A minibinder against bacterial guanylate kinase

A tyrosine on one strand of bacterial guanylate kinase lies in the middle of the site explored here, flanked by greasy side chains and a rim rich in lysine and arginine. An 82-residue minibinder was modelled against this surface. All structures and binding outcomes below were computed, not measured.

The target sequence: MKGKIFVISAPSGTGKTTIQKLLLEAIPSLKSITTCTTRKPRIGEKNGIDYKFLTEKDFKEKIKNGEFLEYANVYGNFYGTPKKEVMEKLKKGENVLLVIDTQGGMSVKKIFPDAILIGILPPSAKEQEKRLKKRGDVSKEEIKRRLEAAKEERKTLLKYYNYRVINKEIKETVEKIKKFIEKLLEKGVKK

The starting binder: MRRRLARILERAIRRAARMSARERRRLLRRLRREVRRFDPEDAPMMLNAIREAERDPSRFRQALLIVLVQIEDALEEERRRQ

Folding the sequences together gives this model.
Amino acid sequence: MKGKIFVISAPSGTGKTTIQKLLLEAIPSLKSITTCTTRKPRIGEKNGIDYKFLTEKDFKEKIKNGEFLEYANVYGNFYGTPKKEVMEKLKKGENVLLVIDTQGGMSVKKIFPDAILIGILPPSAKEQEKRLKKRGDVSKEEIKRRLEAAKEERKTLLKYYNYRVINKEIKETVEKIKKFIEKLLEKGVKK
Amino acid sequence: MRRRLARILERAIRRAARMSARERRRLLRRLRREVRRFDPEDAPMMLNAIREAERDPSRFRQALLIVLVQIEDALEEERRRQ
């Protein structure tokens, strides 16, 4: 268990998939885990790549068998992190990046107290709304739901998380998080 | 003020394994006072890290790094405005 866990939590409409991709490219020693979900695939998503898409029955069976490091219900869908893959990477001394909601982040922190929790915040609720509307593929009702949930997530971030970035420009956000992660991976004084 | 605090943290990070429990607690108390002067949205993040180190000494070095990065962010932002 020499590797570290970094958690990124961000509301919908932040571009967290793009941020994750850019971070993994910029920090080769940082490894991802494919999350399990009961959410149906969106157009263009592939099973085993974007998510491991499971039925609720299969997901609940994996809960019973203790196969998740953490899991949560987010907006009516389950998300879970496969325990085995995380543990295998940490044992090899690899660092793991988890992109999960604040519920999952708190669960990971409870099990791994030295996990580093990173929050990404929109500049404002109004700016988040503009970004969601520009996509054109999110309903008005879903935009409202996501904005309301982000309010509660922001409270959790301020109360419990270790680092926050205001997401004005994705490349600047990635640069700040990259520098933060690299700093935390630096070793202290050598013998 | 911030530059001085950053230097103190850099030195403490290098010495972390050799610091006594009393020295660590003294530094954490000082950090708690100093971080109150930061942006109200950044200070809670630093306080969270300090609290973690107060509860568990093995997280002391990690807490110093978290606080240092946020001080460095603040210093960089000051330079951009100048």
């Amino acid at each position: 268990m020499k590797g570290k866990i970094f958690v990124i939590s961000a509301p919908s409409g932040t571009g967290k998939t793009t941020i994750q991709k850019l971070l993994l490219e910029a920090i080769p020693s940082l490894k991802s885990i494919t999350t399990c979900t009961t959410r149906k695939p969106r157009i263009g998503e592939k099973n085993g790549i974007d998510y491991k898409f499971l039925t609720e029955k299969d997901f609940k069976e994996k809960i019973k068998n203790g196969e998740f490091l953490e899991y949560a219900n987010v907006y009516g869908n389950f998300y879970g992190t496969p325990k085995k893959e995380v543990m295998e990477k940490l044992k090899k001394g690899e660092n793991v990046l988890l992109v999960i909601d604040t519920q999952g982040g708190m669960s990971v922190k409870k099990i791994f107290p030295d996990a580093i929790l990173i929050g990404i915040l929109p500049p404002s609720a109004k700016e988040q709304e503009k970004r969601l509307k520009k996509r054109g593929d999110v309903s008005k009702e879903e935009i409202k739901r996501r904005l309301e949930a982000a309010k509660e997530e922001r409270k959790t971030l301020l109360k419990y998380y270790n680092y926050r970035v205001i997401n004005k420009e994705i490349k600047e956000t990635v640069e700040k998080i990259k520098k933060f992660i690299e700093k935390l991976l630096e070793k202290g004084v050598k013998k | 003020m911030r530059r001085r605090l950053a230097r103190i943290l850099e030195r403490a990070i290098r010495r972390a394994a050799r610091m006594s429990a009393r020295e660590r607690r003294r530094l954490l108390r000082r950090l708690r006072r100093e971080v109150r002067r930061f942006d109200p949205e950044d200070a809670p993040m630093m306080l969270n890290a300090i609290r973690e180190a107060e509860r568990d000494p093995s997280r002391f070095r990690q807490a110093l790094l978290i606080v240092l990065v946020q001080i460095e962010d603040a210093l960089e932002e000051e330079r951009r405005r100048q």

That tyrosine is the target's Tyr163, and the binder approached it mainly with its third and fourth helices. Each design made one substitution in the template, meaning the best design up to that point, and was compared with it.

Under Glu52Tyr, predicted affinity for the target went down sharply. Glu52, in the binder's third helix, had formed a salt bridge with the target's Lys109 and a hydrogen bond with Asn162. Tyrosine rested against Lys109 and reached the backbone of Tyr160, but these contacts apparently could not replace the charge pairing.

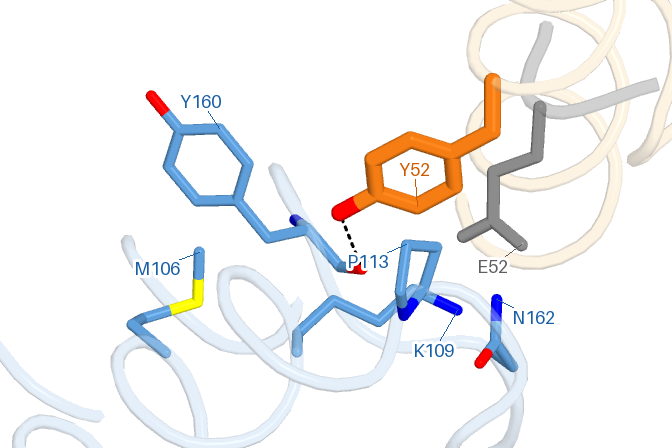
Glu52Tyr near the target's Lys109, Tyr160 and Asn162, with the old side chain gray, the new one orange and target residues blue. Each close-up shows one of several predicted models, with close polar atoms joined by dashes; a bond that most other predictions lack is treated as absent in the text.

The Arg61Phe variant was predicted to bind far less strongly. From the fourth helix, Arg61 had hydrogen-bonded to the target backbone at Glu186 and Lys187. Phenylalanine, which cannot donate such bonds, lay against Lys191 instead, and the binder's Arg59 lost its bond to the backbone of Pro113. A large aromatic ring seems ill suited to this polar edge.

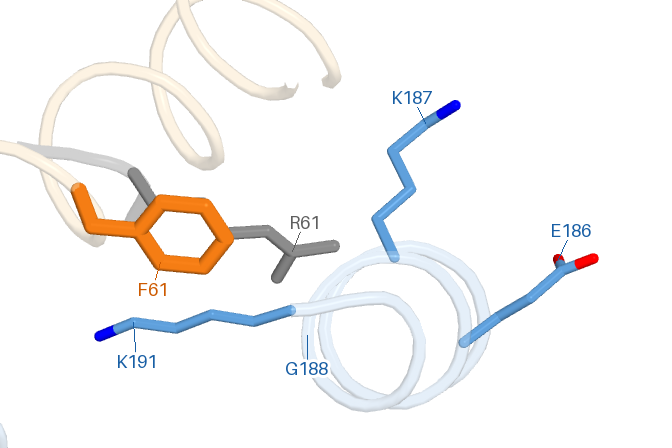
Arg61Phe with the target's Glu186, Lys187 and Lys191.

The bottom line on Arg51Met was poorer predicted binding. Arg51, in the third helix, had only grazed the target's Lys159, and methionine found no lasting partner. The contacts do not explain the drop.

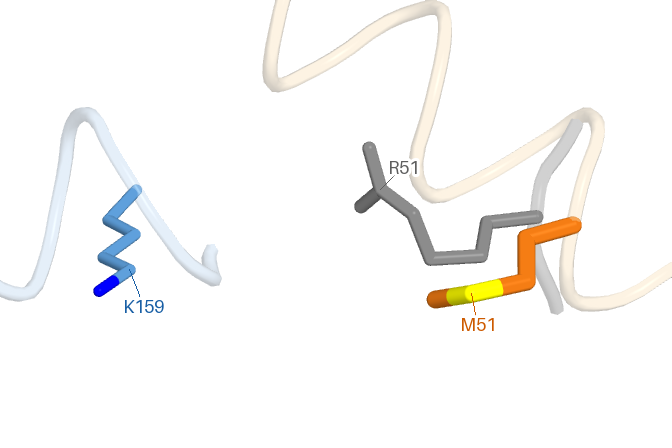
Arg51Met beside the target's Lys159.

With Glu41Val, the binder's computed affinity was neither raised nor lowered appreciably. Glu41, in the loop before the third helix, had paired with the target's Arg154 and made a backbone hydrogen bond to Arg164. Valine gave up both and simply leaned on Arg164, which this template appeared to tolerate.

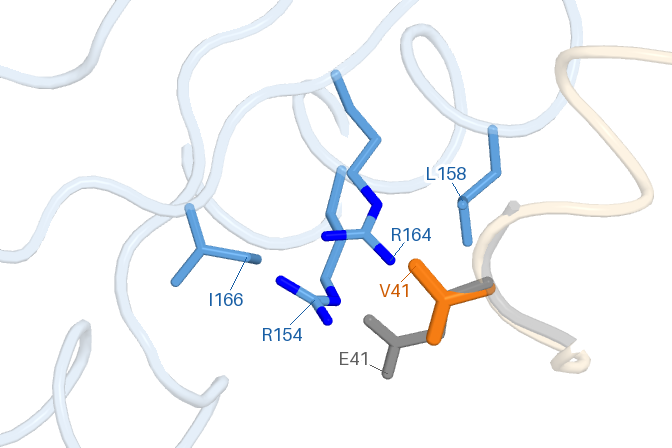
Glu41Val with the target's Arg154 and Arg164.

Met45Phe was likely beneficial for binding, according to the prediction. Met45, in the third helix, had nestled among the target's Leu158, Tyr161, Asn162, Tyr163 and Arg164. Phenylalanine kept those neighbors and also reached Leu157. A broad, rigid ring probably fills this largely hydrophobic hollow better than a flexible methionine. This design became the template.

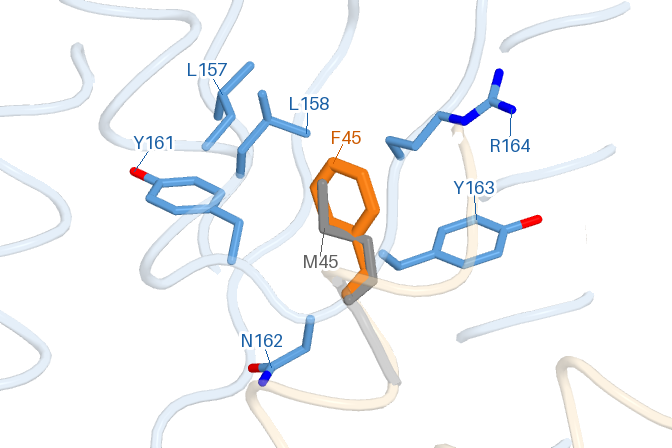
Met45Phe among the target's Leu157, Leu158, Tyr161 and Tyr163.

For Gln62Leu, the predicted binding verdict was unfavorable. In the fourth helix, the amide of Gln62 had hydrogen-bonded to the target's Lys4 and the backbone of Asp114, while its side chain touched Ile116. Leucine sat against Asp114 and Ile116 but could make neither bond, suggesting that this spot needs polar atoms as well as bulk.

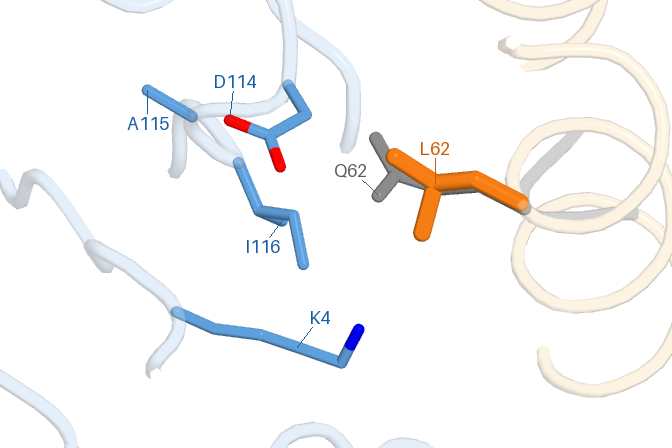
Gln62Leu with the target's Lys4, Asp114 and Ile116.

Under Asn48Glu, modelled affinity fell steeply. Asn48, about a turn along from Phe45, had hydrogen-bonded to the target backbone at Leu158, Lys159 and Tyr161. Glutamate retained only a contact with Tyr160. An asparagine amide can donate hydrogen bonds to backbone carbonyls, whereas the longer, negatively charged glutamate cannot, which plausibly accounts for the loss.

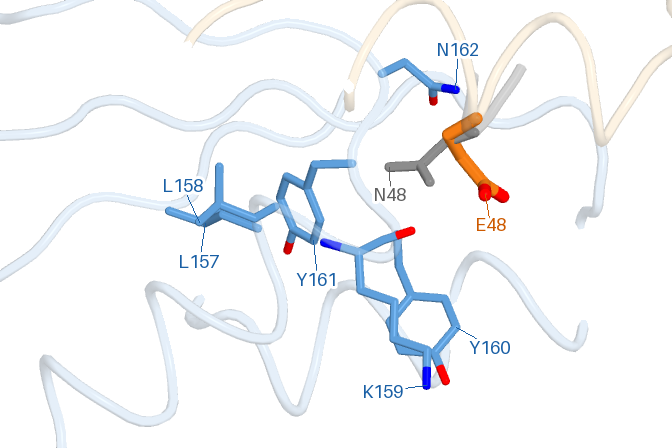
Asn48Glu beside the target's Leu158, Lys159, Tyr160 and Tyr161.

The Arg61Thr variant was expected to bind about as strongly as the template. Here Arg61 had bonded to the backbone of the target's Lys187, which the shorter threonine hardly reached. That bond therefore looked dispensable, and the earlier trouble with phenylalanine may have come more from adding the ring than from removing arginine.

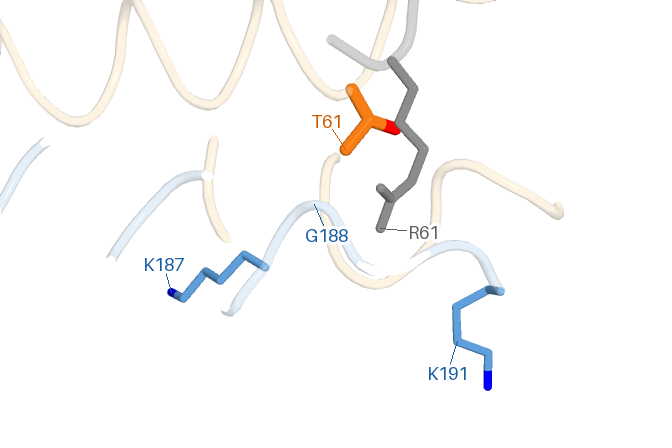
Arg61Thr near the target's Lys187.

The bottom line on Glu72Gln was essentially unchanged predicted binding. Glu72, in the fourth helix, had paired with the target's Lys187 in this template, while neutral glutamine merely brushed Lys183. Salt bridges to flexible surface lysines often contribute little, as may have been the case here.

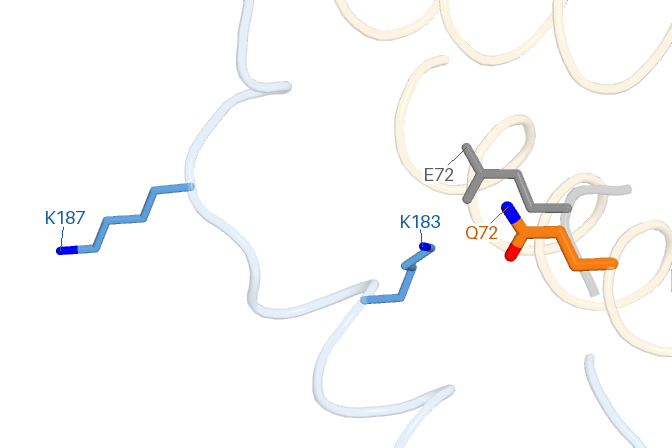
Glu72Gln with the target's Lys183 and Lys187.

With Arg61Lys, computed affinity was raised relative to the template. Lysine traded arginine's bond to the backbone of Lys187 for a salt bridge with the target's Glu186. The binder's Leu65 also shifted from Lys187 to Glu186, and its Val69 regained contact with Tyr163. Lysine may present its charge in a better place than arginine, though the small rearrangement could matter as much. The template now carried Met45Phe/Arg61Lys.

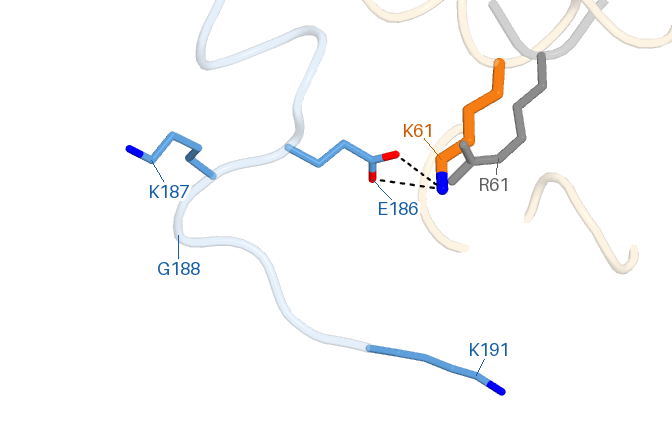
Arg61Lys with the target's Glu186 and Lys187.

Glu41Val, tried on this new template, was predicted to be detrimental. As before, valine exchanged the links to the target's Arg154 and Arg164 for simple contact with Arg164. This time the binder's Lys61 also lost Glu186, and its Leu65 slipped off Leu184. Those distant changes may have contributed, and the comparison shows that a substitution tolerated in one background can be costly in another.

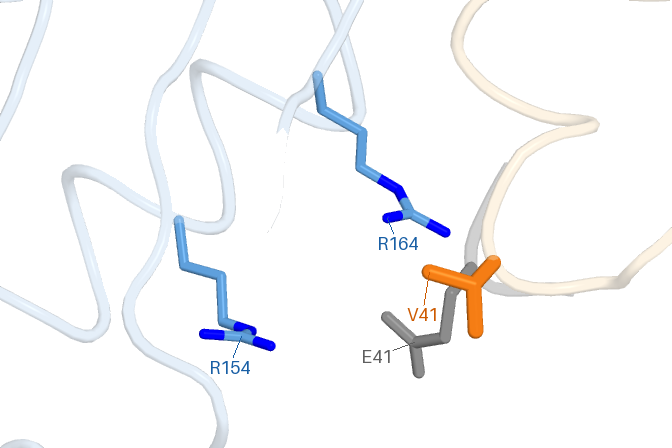
Glu41Val beside the target's Arg154 and Arg164.

For Asp73Ser, the modelled verdict was unfavorable. Asp73, in the fourth helix, had accepted a hydrogen bond from the target's Tyr163. Serine lost it and only skimmed Lys183, while the Lys61 salt bridge also disappeared. The small side chain seems to have removed an interaction without supplying anything in return.

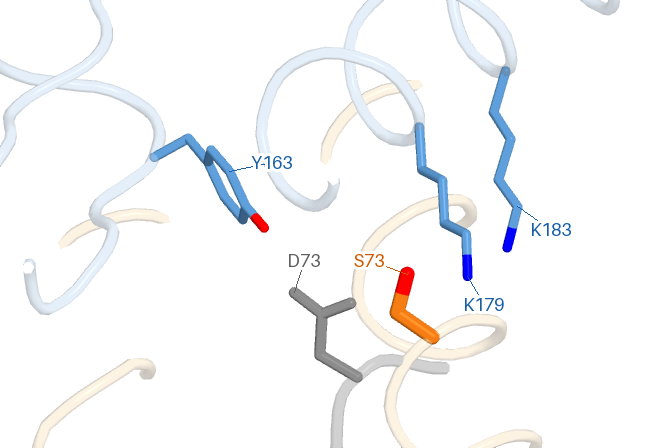
Asp73Ser with the target's Tyr163, Lys179 and Lys183.

Under Pro44Ala, predicted affinity went down. Pro44, early in the third helix, had rested on the target's Leu158, which alanine scarcely touched. The adjoining binder loop also rearranged its contacts, with Asp39 and Glu41 forming salt bridges to Arg164 and Glu41 losing its backbone bond there. Proline may both cover the leucine and steady the loop.

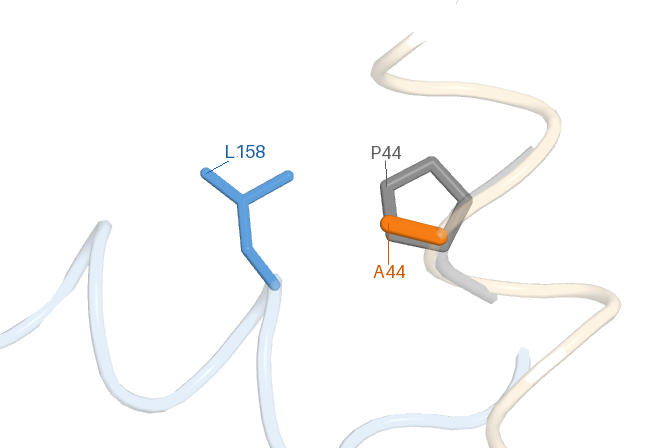
Pro44Ala next to the target's Leu158.

The Leu65Ala variant was modelled as binding about as strongly as the template. Leu65, in the fourth helix, had lain against the target's Leu184 and Glu186. Alanine touched Lys187 instead, and the binder's Val69 picked up Leu184, perhaps compensating. The Lys61 salt bridge vanished here without an evident penalty, so it is unlikely to be essential by itself.

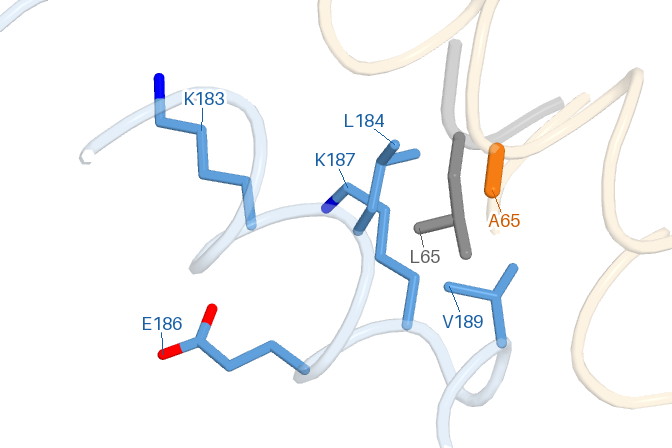
Leu65Ala with the target's Leu184, Glu186 and Lys187.

The bottom line on Val69Asp was much poorer predicted binding. Val69, midway along the fourth helix, had fitted against the target's Tyr163, Phe180 and Lys183. Aspartate gained a hydrogen bond to Tyr163 and a salt bridge with Lys183, which looks attractive on paper. However, pressing a carboxylate against Phe180 probably cost more in lost hydration than those bonds repaid.

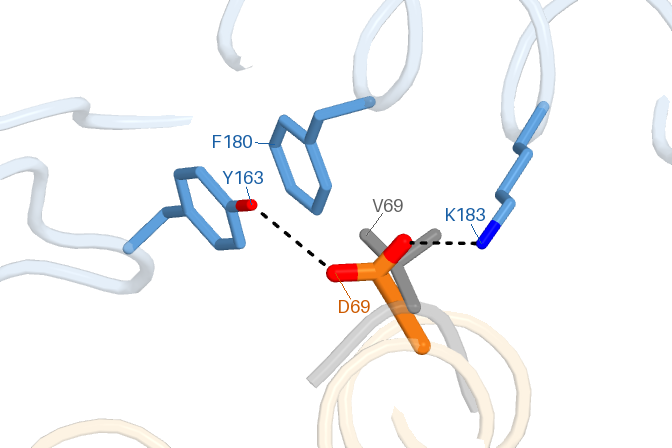
Val69Asp among the target's Tyr163, Phe180 and Lys183.

With Glu52Arg, computed affinity was greatly lowered. Reversing the charge removed the interactions with the target's Lys109 and Asn162, leaving arginine in faint contact with Pro113. Together with the tyrosine result, this suggests that the position needs an acidic partner for Lys109.

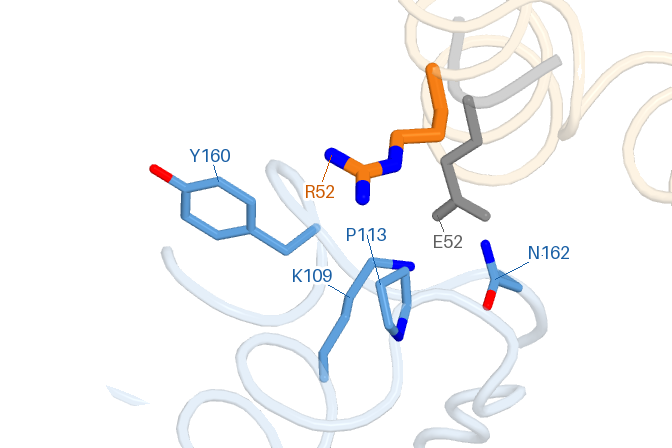
Glu52Arg near the target's Lys109, Pro113 and Asn162.

Asp73Val was likely neutral for binding in the prediction. Like serine, valine lost the hydrogen bond to the target's Tyr163, and the Lys61 salt bridge went too. Unlike serine, it settled against Lys179 and Lys183. Nonpolar contact with the long lysine side chains may have made up for the missing bond.

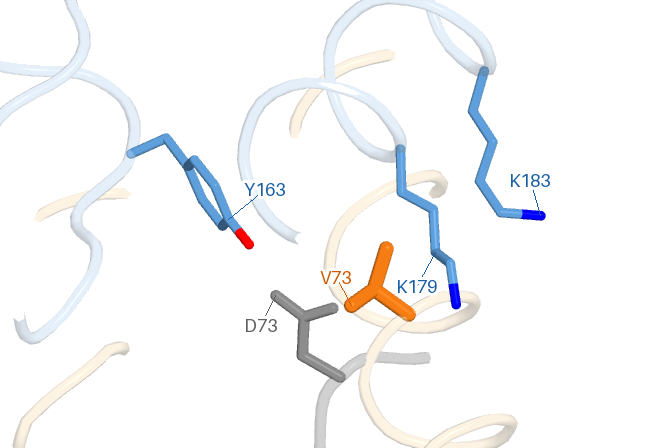
Asp73Val with the target's Tyr163, Lys179 and Lys183.

The best design overall was Met45Phe/Arg61Lys. It was predicted to bind far better than the starting binder, and its interface was modelled with confidence.

Its sequence: MRRRLARILERAIRRAARMSARERRRLLRRLRREVRRFDPEDAPFMLNAIREAERDPSRFKQALLIVLVQIEDALEEERRRQ

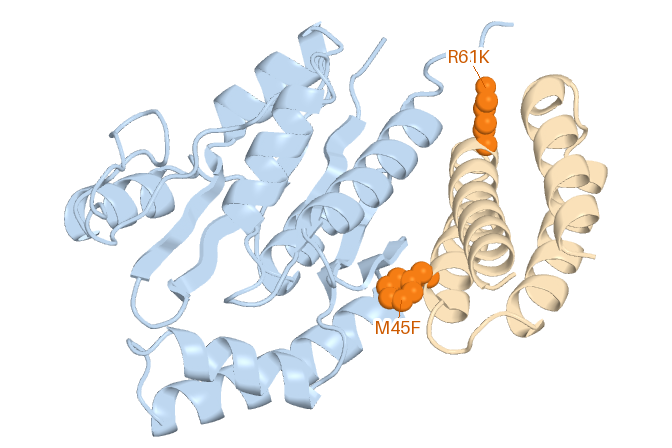
The whole final complex, with the target pale blue, the binder pale orange and the side chains that differ from the start as orange spheres.

For this target, the predictions favor a hydrophobic center with carefully placed polar groups around it. On the binder, that means phenylalanine at 45 for the hollow by the target's Leu157 and Leu158, proline at 44 beside it, and a nonpolar residue such as valine at 69 against Phe180. The favored polar residues are asparagine at 48 for the target backbone, glutamate at 52 for Lys109 and Asn162, and glutamine at 62 for Lys4 and Asp114. The binder's Asp42, Ile66 and Gln70 also sit in the modelled interface but were never varied.

At the edges, the predictions prefer lysine at binder position 61 and support keeping Glu41 and Arg51. They allow alanine at 65, glutamine at 72, and either aspartate or valine at 73, though serine there fared worse. They weigh most heavily against an acid at 48 or 69, an aromatic ring at 61, and trading away the negative charge at 52.